# Mutations in a minibinder against a Paenibacillus Nudix hydrolase domain-containing protein

The target was a Nudix hydrolase domain-containing protein from Paenibacillus.

Target sequence: MKSFNHFGVYGICEREGRLLVIHKGRGAYTGRYDLPGGRLEENESLADGLVREFMEETGLSVKVRDSLGTFDFFVRYQENDFTHMHHIAALYTVDITDPQHAVTIGVFAEQDSLGMEWVDLAAITLDSASPVAVLAAGWLSGGSLSPEAGYYAEWEMKRGSM

Starting binder sequence: MTALELKIKQQENFKKGYRRLRAEKKRRGENPNKPTDEELAPAYRASDEFYEKHVKPEIEREAAQ

In silico complex, binder last:
Amino acid sequence: MKSFNHFGVYGICEREGRLLVIHKGRGAYTGRYDLPGGRLEENESLADGLVREFMEETGLSVKVRDSLGTFDFFVRYQENDFTHMHHIAALYTVDITDPQHAVTIGVFAEQDSLGMEWVDLAAITLDSASPVAVLAAGWLSGGSLSPEAGYYAEWEMKRGSM
Amino acid sequence: MTALELKIKQQENFKKGYRRLRAEKKRRGENPNKPTDEELAPAYRASDEFYEKHVKPEIEREAAQ
């Protein structure tokens, strides 16, 4: 295994048993749901990066609430000379800070007005979602958070995204 | 394009608009993480128009098959 590190910040926004997710169009998680989030910009704090990524990907203004810790996953993904991505995720809960704005852009509707989606926790599986999204759904369903890395040696990207 | 591909394009279009707004706010010496509703409105309107014109019809077409 030859892996490259990918660090990002990710947010959990849950409402009535549904998790706010985005659709991945490229990378190891192509064709799957993922949590809103991503890499930091230069000179960007973890919280500022998460707020920015959330707005970029969902159109929502959020406040970072709790840090749940840092988790990592080794995912089969060919890139240059690397065979695996070491996905390192700093995970937080977030709250929508402008609920009237969220109503205006249709976030609480079942339709995907900005390319994001509210998905039932039960529909979030390794077939449908990234490992970090599955971890988040498990925690929201009453599971504990383990410090052990996840290993996905047989990971396959989905066909038909993009 | 599939409905999923159009949703991803909608998301990417909004991201580009928001990144442009952030750059403008930085040039004005304003906090790029604190956009007003008025500043965001053009990006939301464009995203809604794209959804109604392209995404929603494709979702409906795919559901009818």
């Amino acid at each position: 295994m030859k892996s490259f590190n990918h660090f990002g910040v990710y947010g959990i926004c849950e409402r009535e048993g549904r998790l706010l997710v985005i659709h991945k169009g490229r990378g190891a998680y192509t064709g799957r749901y993922d949590l809103p989030g991503g890499r930091l910009e230069e000179n960007e704090s973890l919280a500022d990066g998460l707020v920015r990524e959330f707005m970029e990907e969902t159109g929502l203004s959020v406040k970072v609430r709790d840090s749940l810790g840092t988790f990592d996953f080794f995912v089969r993904y060919q890139e240059n000379d690397f065979t695996h991505m070491h996905h390192i995720a700093a995970l937080y809960t977030v709250d929508i800070t402008d609920p009237q704005h969220a109503v205006t852009i249709g976030v609480f509707a079942e339709q995907d007005s900005l390319g994001m989606e509210w998905v039932d926790l039960a529909a979030i599986t390794l077939d449908s979602a990234s490992p970090v999204a599955v971890l988040a759904a498990g925690w929201l369903s009453g599971g504990s958070l383990s410090p052990e890395a996840g290993y996905y040696a047989e990971w396959e990207m989905k066909r038909g995204s993009m | 394009m599939t409905a999923l591909e159009l949703k991803i394009k909608q998301q990417e279009n909004f991201k580009k608009g928001y990144r442009r707004l952030r750059a403008e706010k930085k040039r004005r010496g304003e906090n790029p993480n604190k956009p007003t509703d008025e500043e965001l409105a053009p990006a939301y309107r464009a995203s809604d128009e794209f959804y109604e014109k392209h995404v929603k019809p494709e979702i409906e077409r795919e559901a009818a098959q």

All structures and binding effects were computed rather than measured, and may be mistaken.

1. With p.Gln10Arg, binding was predicted to stay about level with the starting design, the first incumbent. In the binder's first helix, arginine kept glutamine's contact with target Leu114 and added a hydrogen bond to the backbone of target Asp112. The bond brought no evident benefit, and the mutation was dropped.

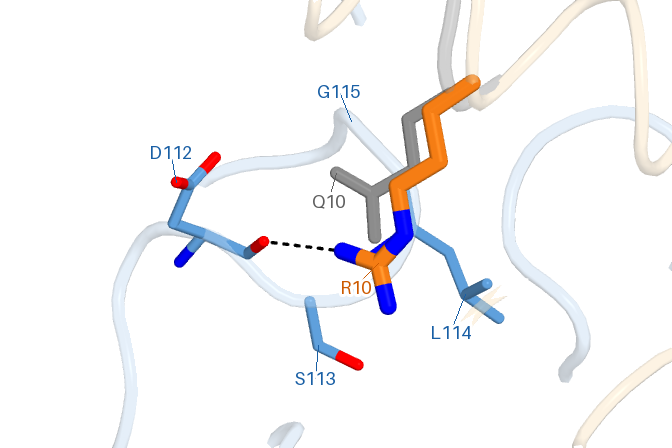
Binder p.Gln10Arg near target Asp112 and Leu114, with the old side chain gray, the new one orange and target residues blue. These views use one predicted model apiece and draw its polar contacts as dashes; the text counts only contacts that most of the models share.

2. The mutation p.Arg19His was evaluated, and the prediction was strongly unfavorable. Histidine reduced this first-helix position's salt bridge with target Glu56 to a hydrogen bond, and binder Tyr44 lost its bond to target His101. Being shorter and mostly uncharged, histidine probably suited the glutamate less well.

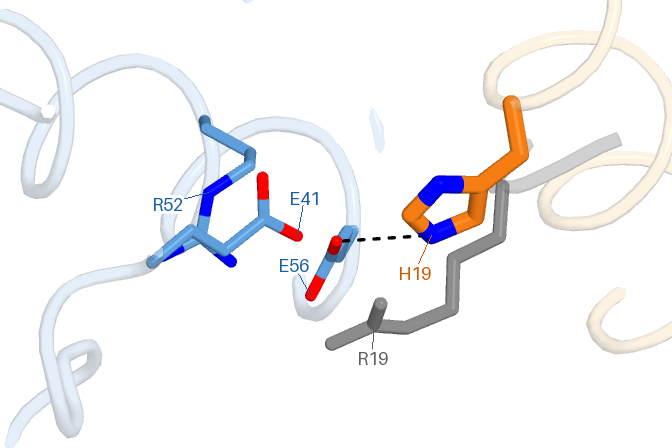
Binder p.Arg19His with target Glu41, Arg52 and Glu56.

3. The p.Lys15Arg candidate was expected to lose much of the incumbent's affinity. Like lysine, arginine reached from the first helix to target Glu56, and it added a salt bridge there. These contacts did not explain the loss.

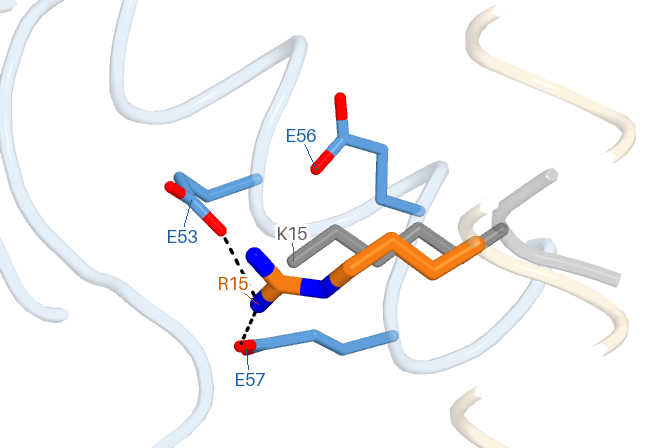
Binder p.Lys15Arg with target Glu53, Glu56 and Glu57.

4. The computed outcome for p.Gln10Asn, relative to the incumbent, was a large gain. The shorter amide exchanged contact with target Leu114 for a hydrogen bond to the backbone of target Ser113, while binder Lys7 gained contact with target Gly115. Asparagine may have let the helix settle better against this target loop. This candidate became the incumbent.

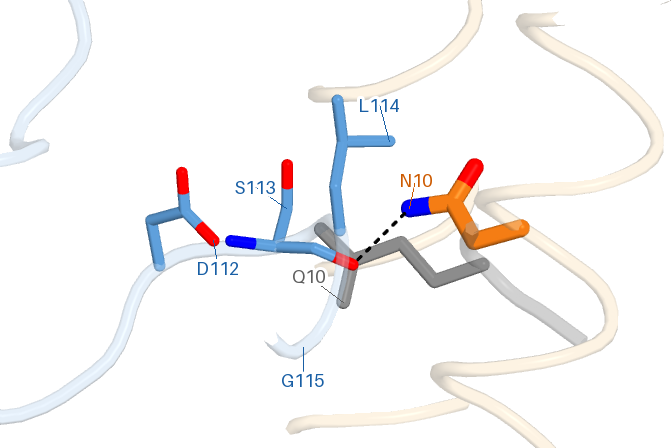
Binder p.Gln10Asn with target Ser113, Leu114 and Gly115.

5. With p.Phe14Leu, p.Asn33Phe and p.Tyr44Met, binding was predicted to be severely compromised. In the first helix, Leu14 kept contact with target Leu114 but lost Met55, Glu56 and Gly59. In the second, Met44 gave up tyrosine's contacts with target Gly59, His101 and Ile105. The binder shifted, and its loop residue Phe33 met target Glu41, Asn43 and Glu44. Losing the two native rings plausibly outweighed this new contact, although the effects were not separated.

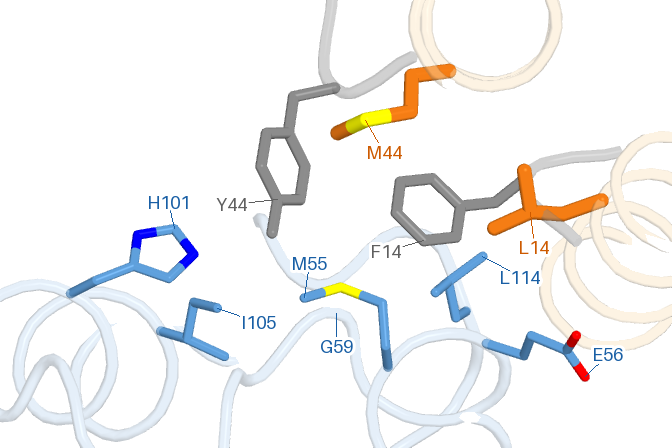
Binder p.Phe14Leu and p.Tyr44Met with target Met55, Gly59, His101, Ile105 and Leu114.

6. The combination of p.Ile8Ala, p.Arg19Gln and p.Tyr44Glu was assessed, and the forecast was strongly unfavorable. The binder could not be placed reliably. Previously, its Ile8 had grazed target His23 through Gly25, Arg19 had paired with target Glu56, and Tyr44 had rested against target His101 and Ile105. Removing the salt bridge and replacing a ring with an acid may both have contributed.

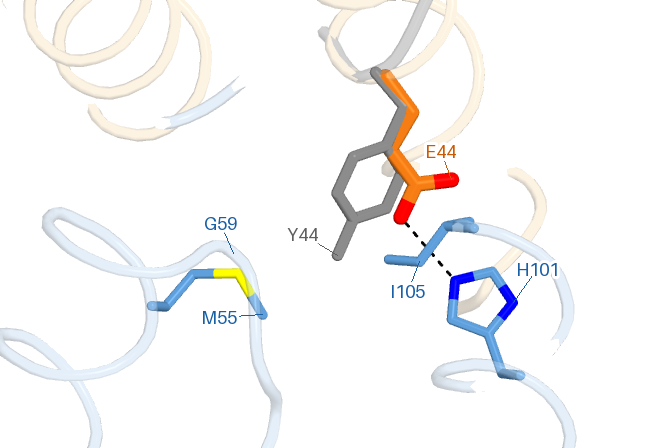
Binder p.Tyr44Glu with target Met55, Gly59, His101 and Ile105.

7. The candidate carrying p.Lys15Arg, p.Tyr18Asn and p.Ser47Val was expected to roughly keep the incumbent's affinity. With the binder repositioned, Arg15 formed salt bridges with target Glu53 and Glu56 but approached target Arg26 and Arg52. Binder Asn18 added backbone hydrogen bonds to target Met55 and Glu56, which tyrosine had touched, and second-helix Val47 leaned on target Leu114. The accompanying mutations may have offset the cost of Arg15 alone. None was retained.

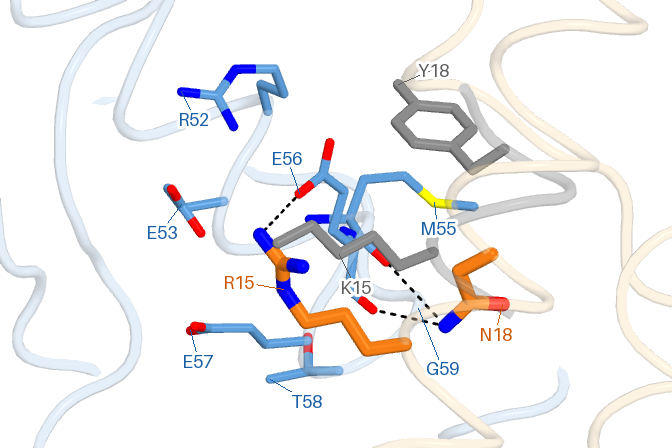
Binder p.Tyr18Asn and p.Lys15Arg with target Arg52, Glu53, Met55 and Glu56.

8. Against the incumbent, the modelled outcome for p.Gln11Arg, p.Ala43Val and p.Tyr44Phe was a gain. First-helix Gln11 had touched target Glu57; Arg11 also contacted target Ile22 and Leu114 and hydrogen-bonded to the backbones of His23, Leu114 and Gly115. Arginine's reach and multiple donors suit such an array of carbonyls. Binder Phe44 lost tyrosine's hydrogen bonds but lay against target Met55, Gly59, His101 and Ile105, while Val43 made no lasting contact. All three mutations entered the new incumbent, their contributions unresolved.

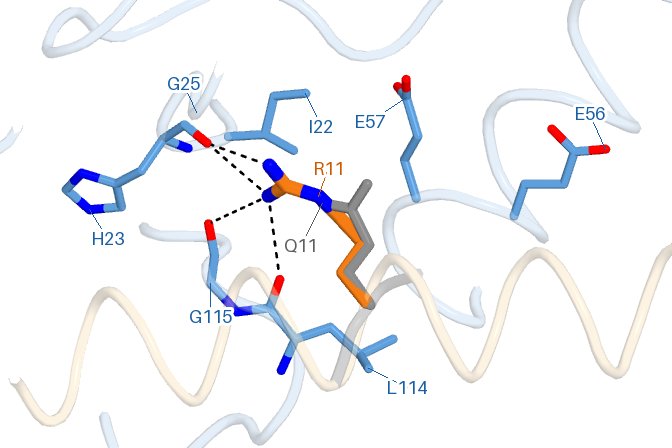
Binder p.Gln11Arg with target Ile22, His23, Glu57, Leu114 and Gly115.

9. With p.Lys7Glu, p.Arg19Leu and p.Arg22Gln, binding was predicted to weaken greatly, and no reliable arrangement emerged. In the incumbent, Lys7 had bonded to the backbone of target Asp112, Arg19 had paired with target Glu56, and Arg22 with target Glu41 and Glu44. Stripping positive charge from the first helix probably spoiled its match to this acidic surface.

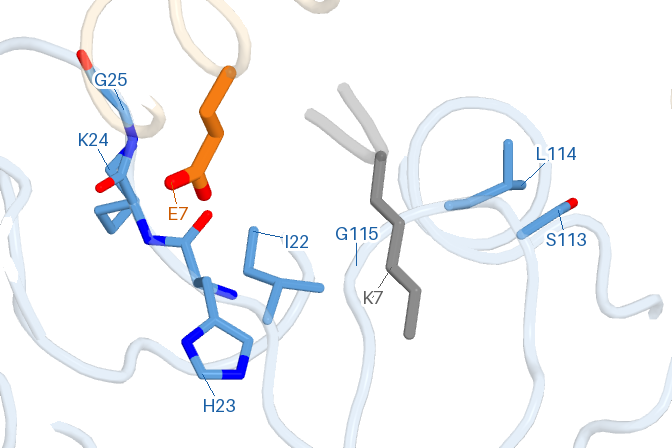
Binder p.Lys7Glu, overlaid on the incumbent's pose, with target His23, Ser113, Leu114 and Gly115.

10. The set p.Lys34Ser, p.Ser47Ala and p.Asp48Gln was evaluated, and the prediction was neutral. Binder loop position 34 still had no stable partner. In the second helix, Ala47 traded a hydrogen bond with target Ser113 for contact with target Phe108, and Gln48 gained a bond to target Gln111. Binder Lys7 lost its bond to target Asp112. The incumbent stood.

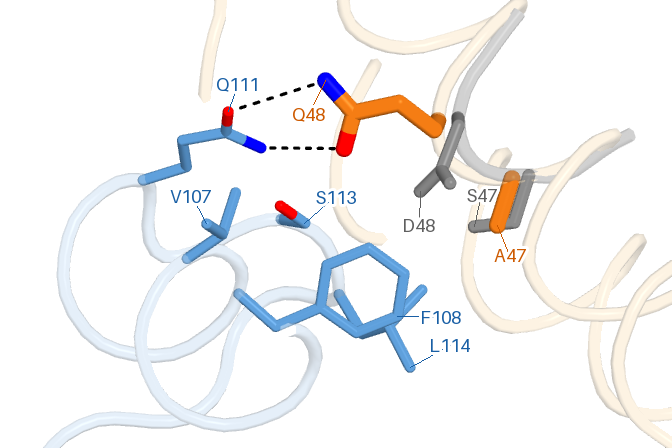
Binder p.Asp48Gln and p.Ser47Ala with target Phe108, Gln111 and Ser113.

11. The p.Arg11Met candidate was expected to lose affinity sharply. Methionine still touched target Glu57 and Leu114, but lost Ile22 and the backbone bonds to target His23, Leu114 and Gly115. Binder Lys7 also released target Asp112. A long nonpolar chain apparently could not replace arginine's charged, hydrogen-bonding tip.

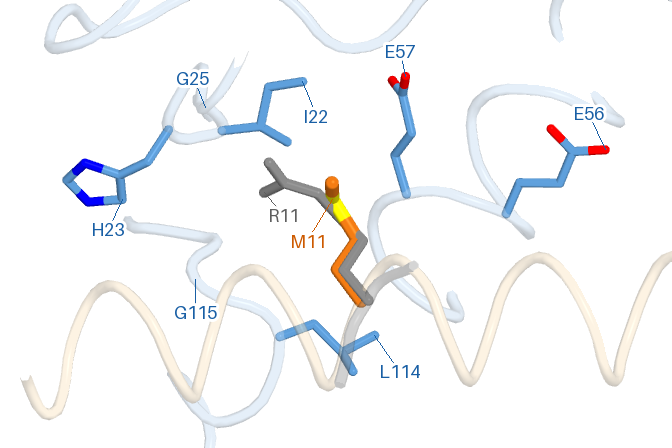
Binder p.Arg11Met with target Ile22, His23, Glu57, Leu114 and Gly115.

12. The computed outcome for p.Ser47Ala alone was essentially no change from the incumbent. Alanine again replaced the hydrogen bond to target Ser113 with contact to target Phe108, suggesting that the hydroxyl was dispensable or its loss compensated. Serine was kept.

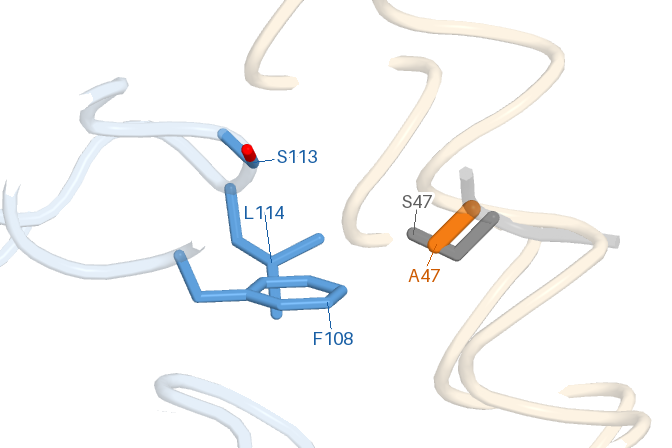
Binder p.Ser47Ala with target Phe108, Ser113 and Leu114.

13. With p.Lys7Tyr, binding was predicted to suffer severely. Lysine had engaged target Asp112, Ser113 and Gly115. With tyrosine the binder sat differently, the new side chain bonding to target His101 and touching Thr104, Phe108 and Leu114. The bulky, uncharged ring may not have fitted lysine's place beside the loop.

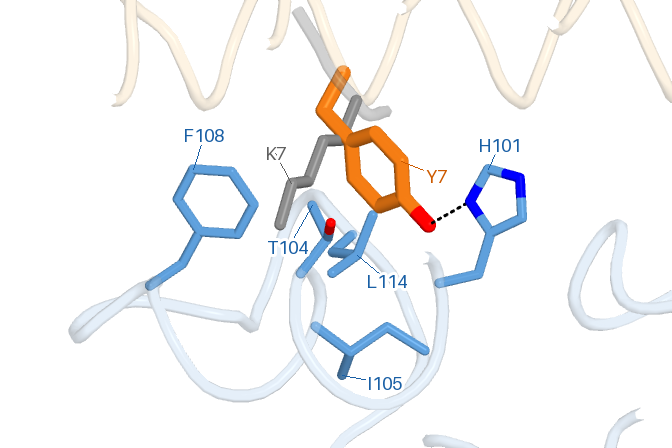
Binder p.Lys7Tyr, with the old binder overlaid on the new pose, near target His101, Thr104, Phe108 and Leu114.

14. The mutation p.Phe14Leu was assessed alone, and the forecast was unfavorable. As in candidate 5, leucine retained target Leu114 but lost Met55, Glu56 and Gly59. The broader phenyl ring probably spanned a patch that leucine could not cover.

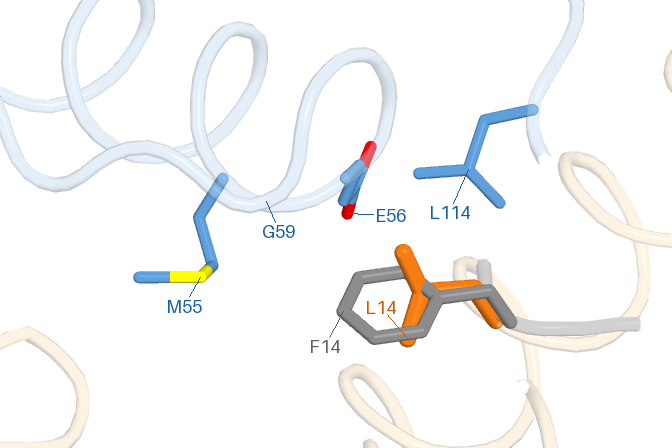
Binder p.Phe14Leu with target Met55, Glu56, Gly59 and Leu114.

15. The p.Glu5Leu candidate was expected to hold about the incumbent's affinity. Early in the first helix, glutamate had only brushed target Gly160, whereas leucine, joined by binder Ile8, contacted target Met162. That terminal residue may be too mobile to reward nonpolar contact, and the mutation was not adopted.

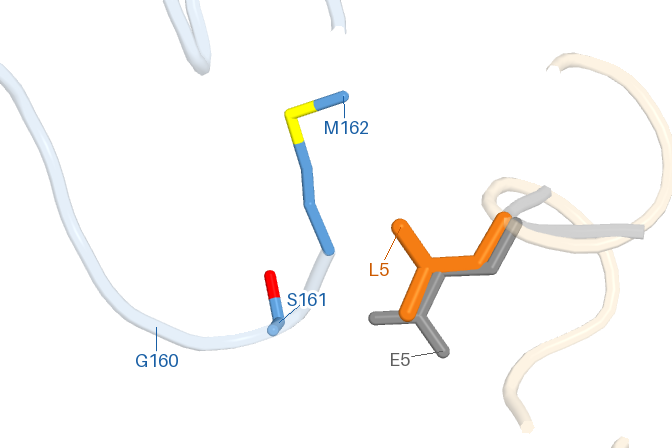
Binder p.Glu5Leu with target Gly160, Ser161 and Met162.

16. Relative to the incumbent, the modelled outcome for p.Asn10Arg was a loss. Arginine preserved the contacts with target Ser113 and Leu114 and bonded to the backbone of target Asp112, but binder Lys7 lost its hold on target Asp112, Ser113 and Gly115. The longer side chain may have displaced its neighbor, consistent with asparagine also outperforming glutamine.

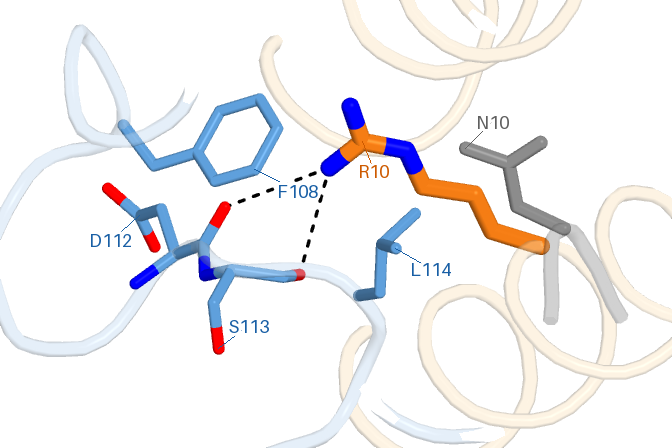
Binder p.Asn10Arg with target Asp112, Ser113 and Leu114.

The best design overall was candidate 8, carrying p.Gln10Asn, p.Gln11Arg, p.Ala43Val and p.Tyr44Phe. It was predicted to bind far better than the starting design, and its interface was modelled with confidence.

Final binder sequence: MTALELKIKNRENFKKGYRRLRAEKKRRGENPNKPTDEELAPVFRASDEFYEKHVKPEIEREAAQ

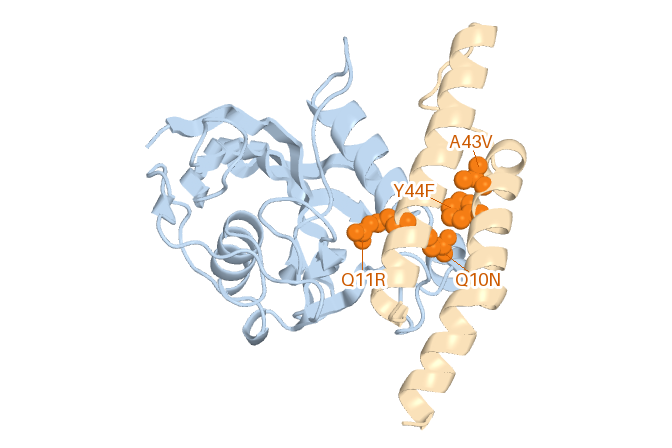
The final complex, with the target pale blue, the binder pale orange and side chains that differ from the start as orange spheres.

The predictions favored a first helix that engaged the backbone of the target's Asp112 to Gly115 loop through lysine at binder position 7, a short amide at 10 and arginine at 11. They also favored an aromatic ring at 14, spanning target Met55 and Leu114, and lysine at 15 and arginine at 19 beside target Glu56. Positive charge at binder position 22 and a ring at 44 appeared useful, though they were tested only in combinations. Binder positions 5, 34, 47 and 48 tolerated the substitutions tried. The changes to avoid were removing positive charge from the first helix's binding face, shrinking its Phe14, lengthening its Asn10, or introducing Arg15 alone. Added contacts did not by themselves mean better predicted binding.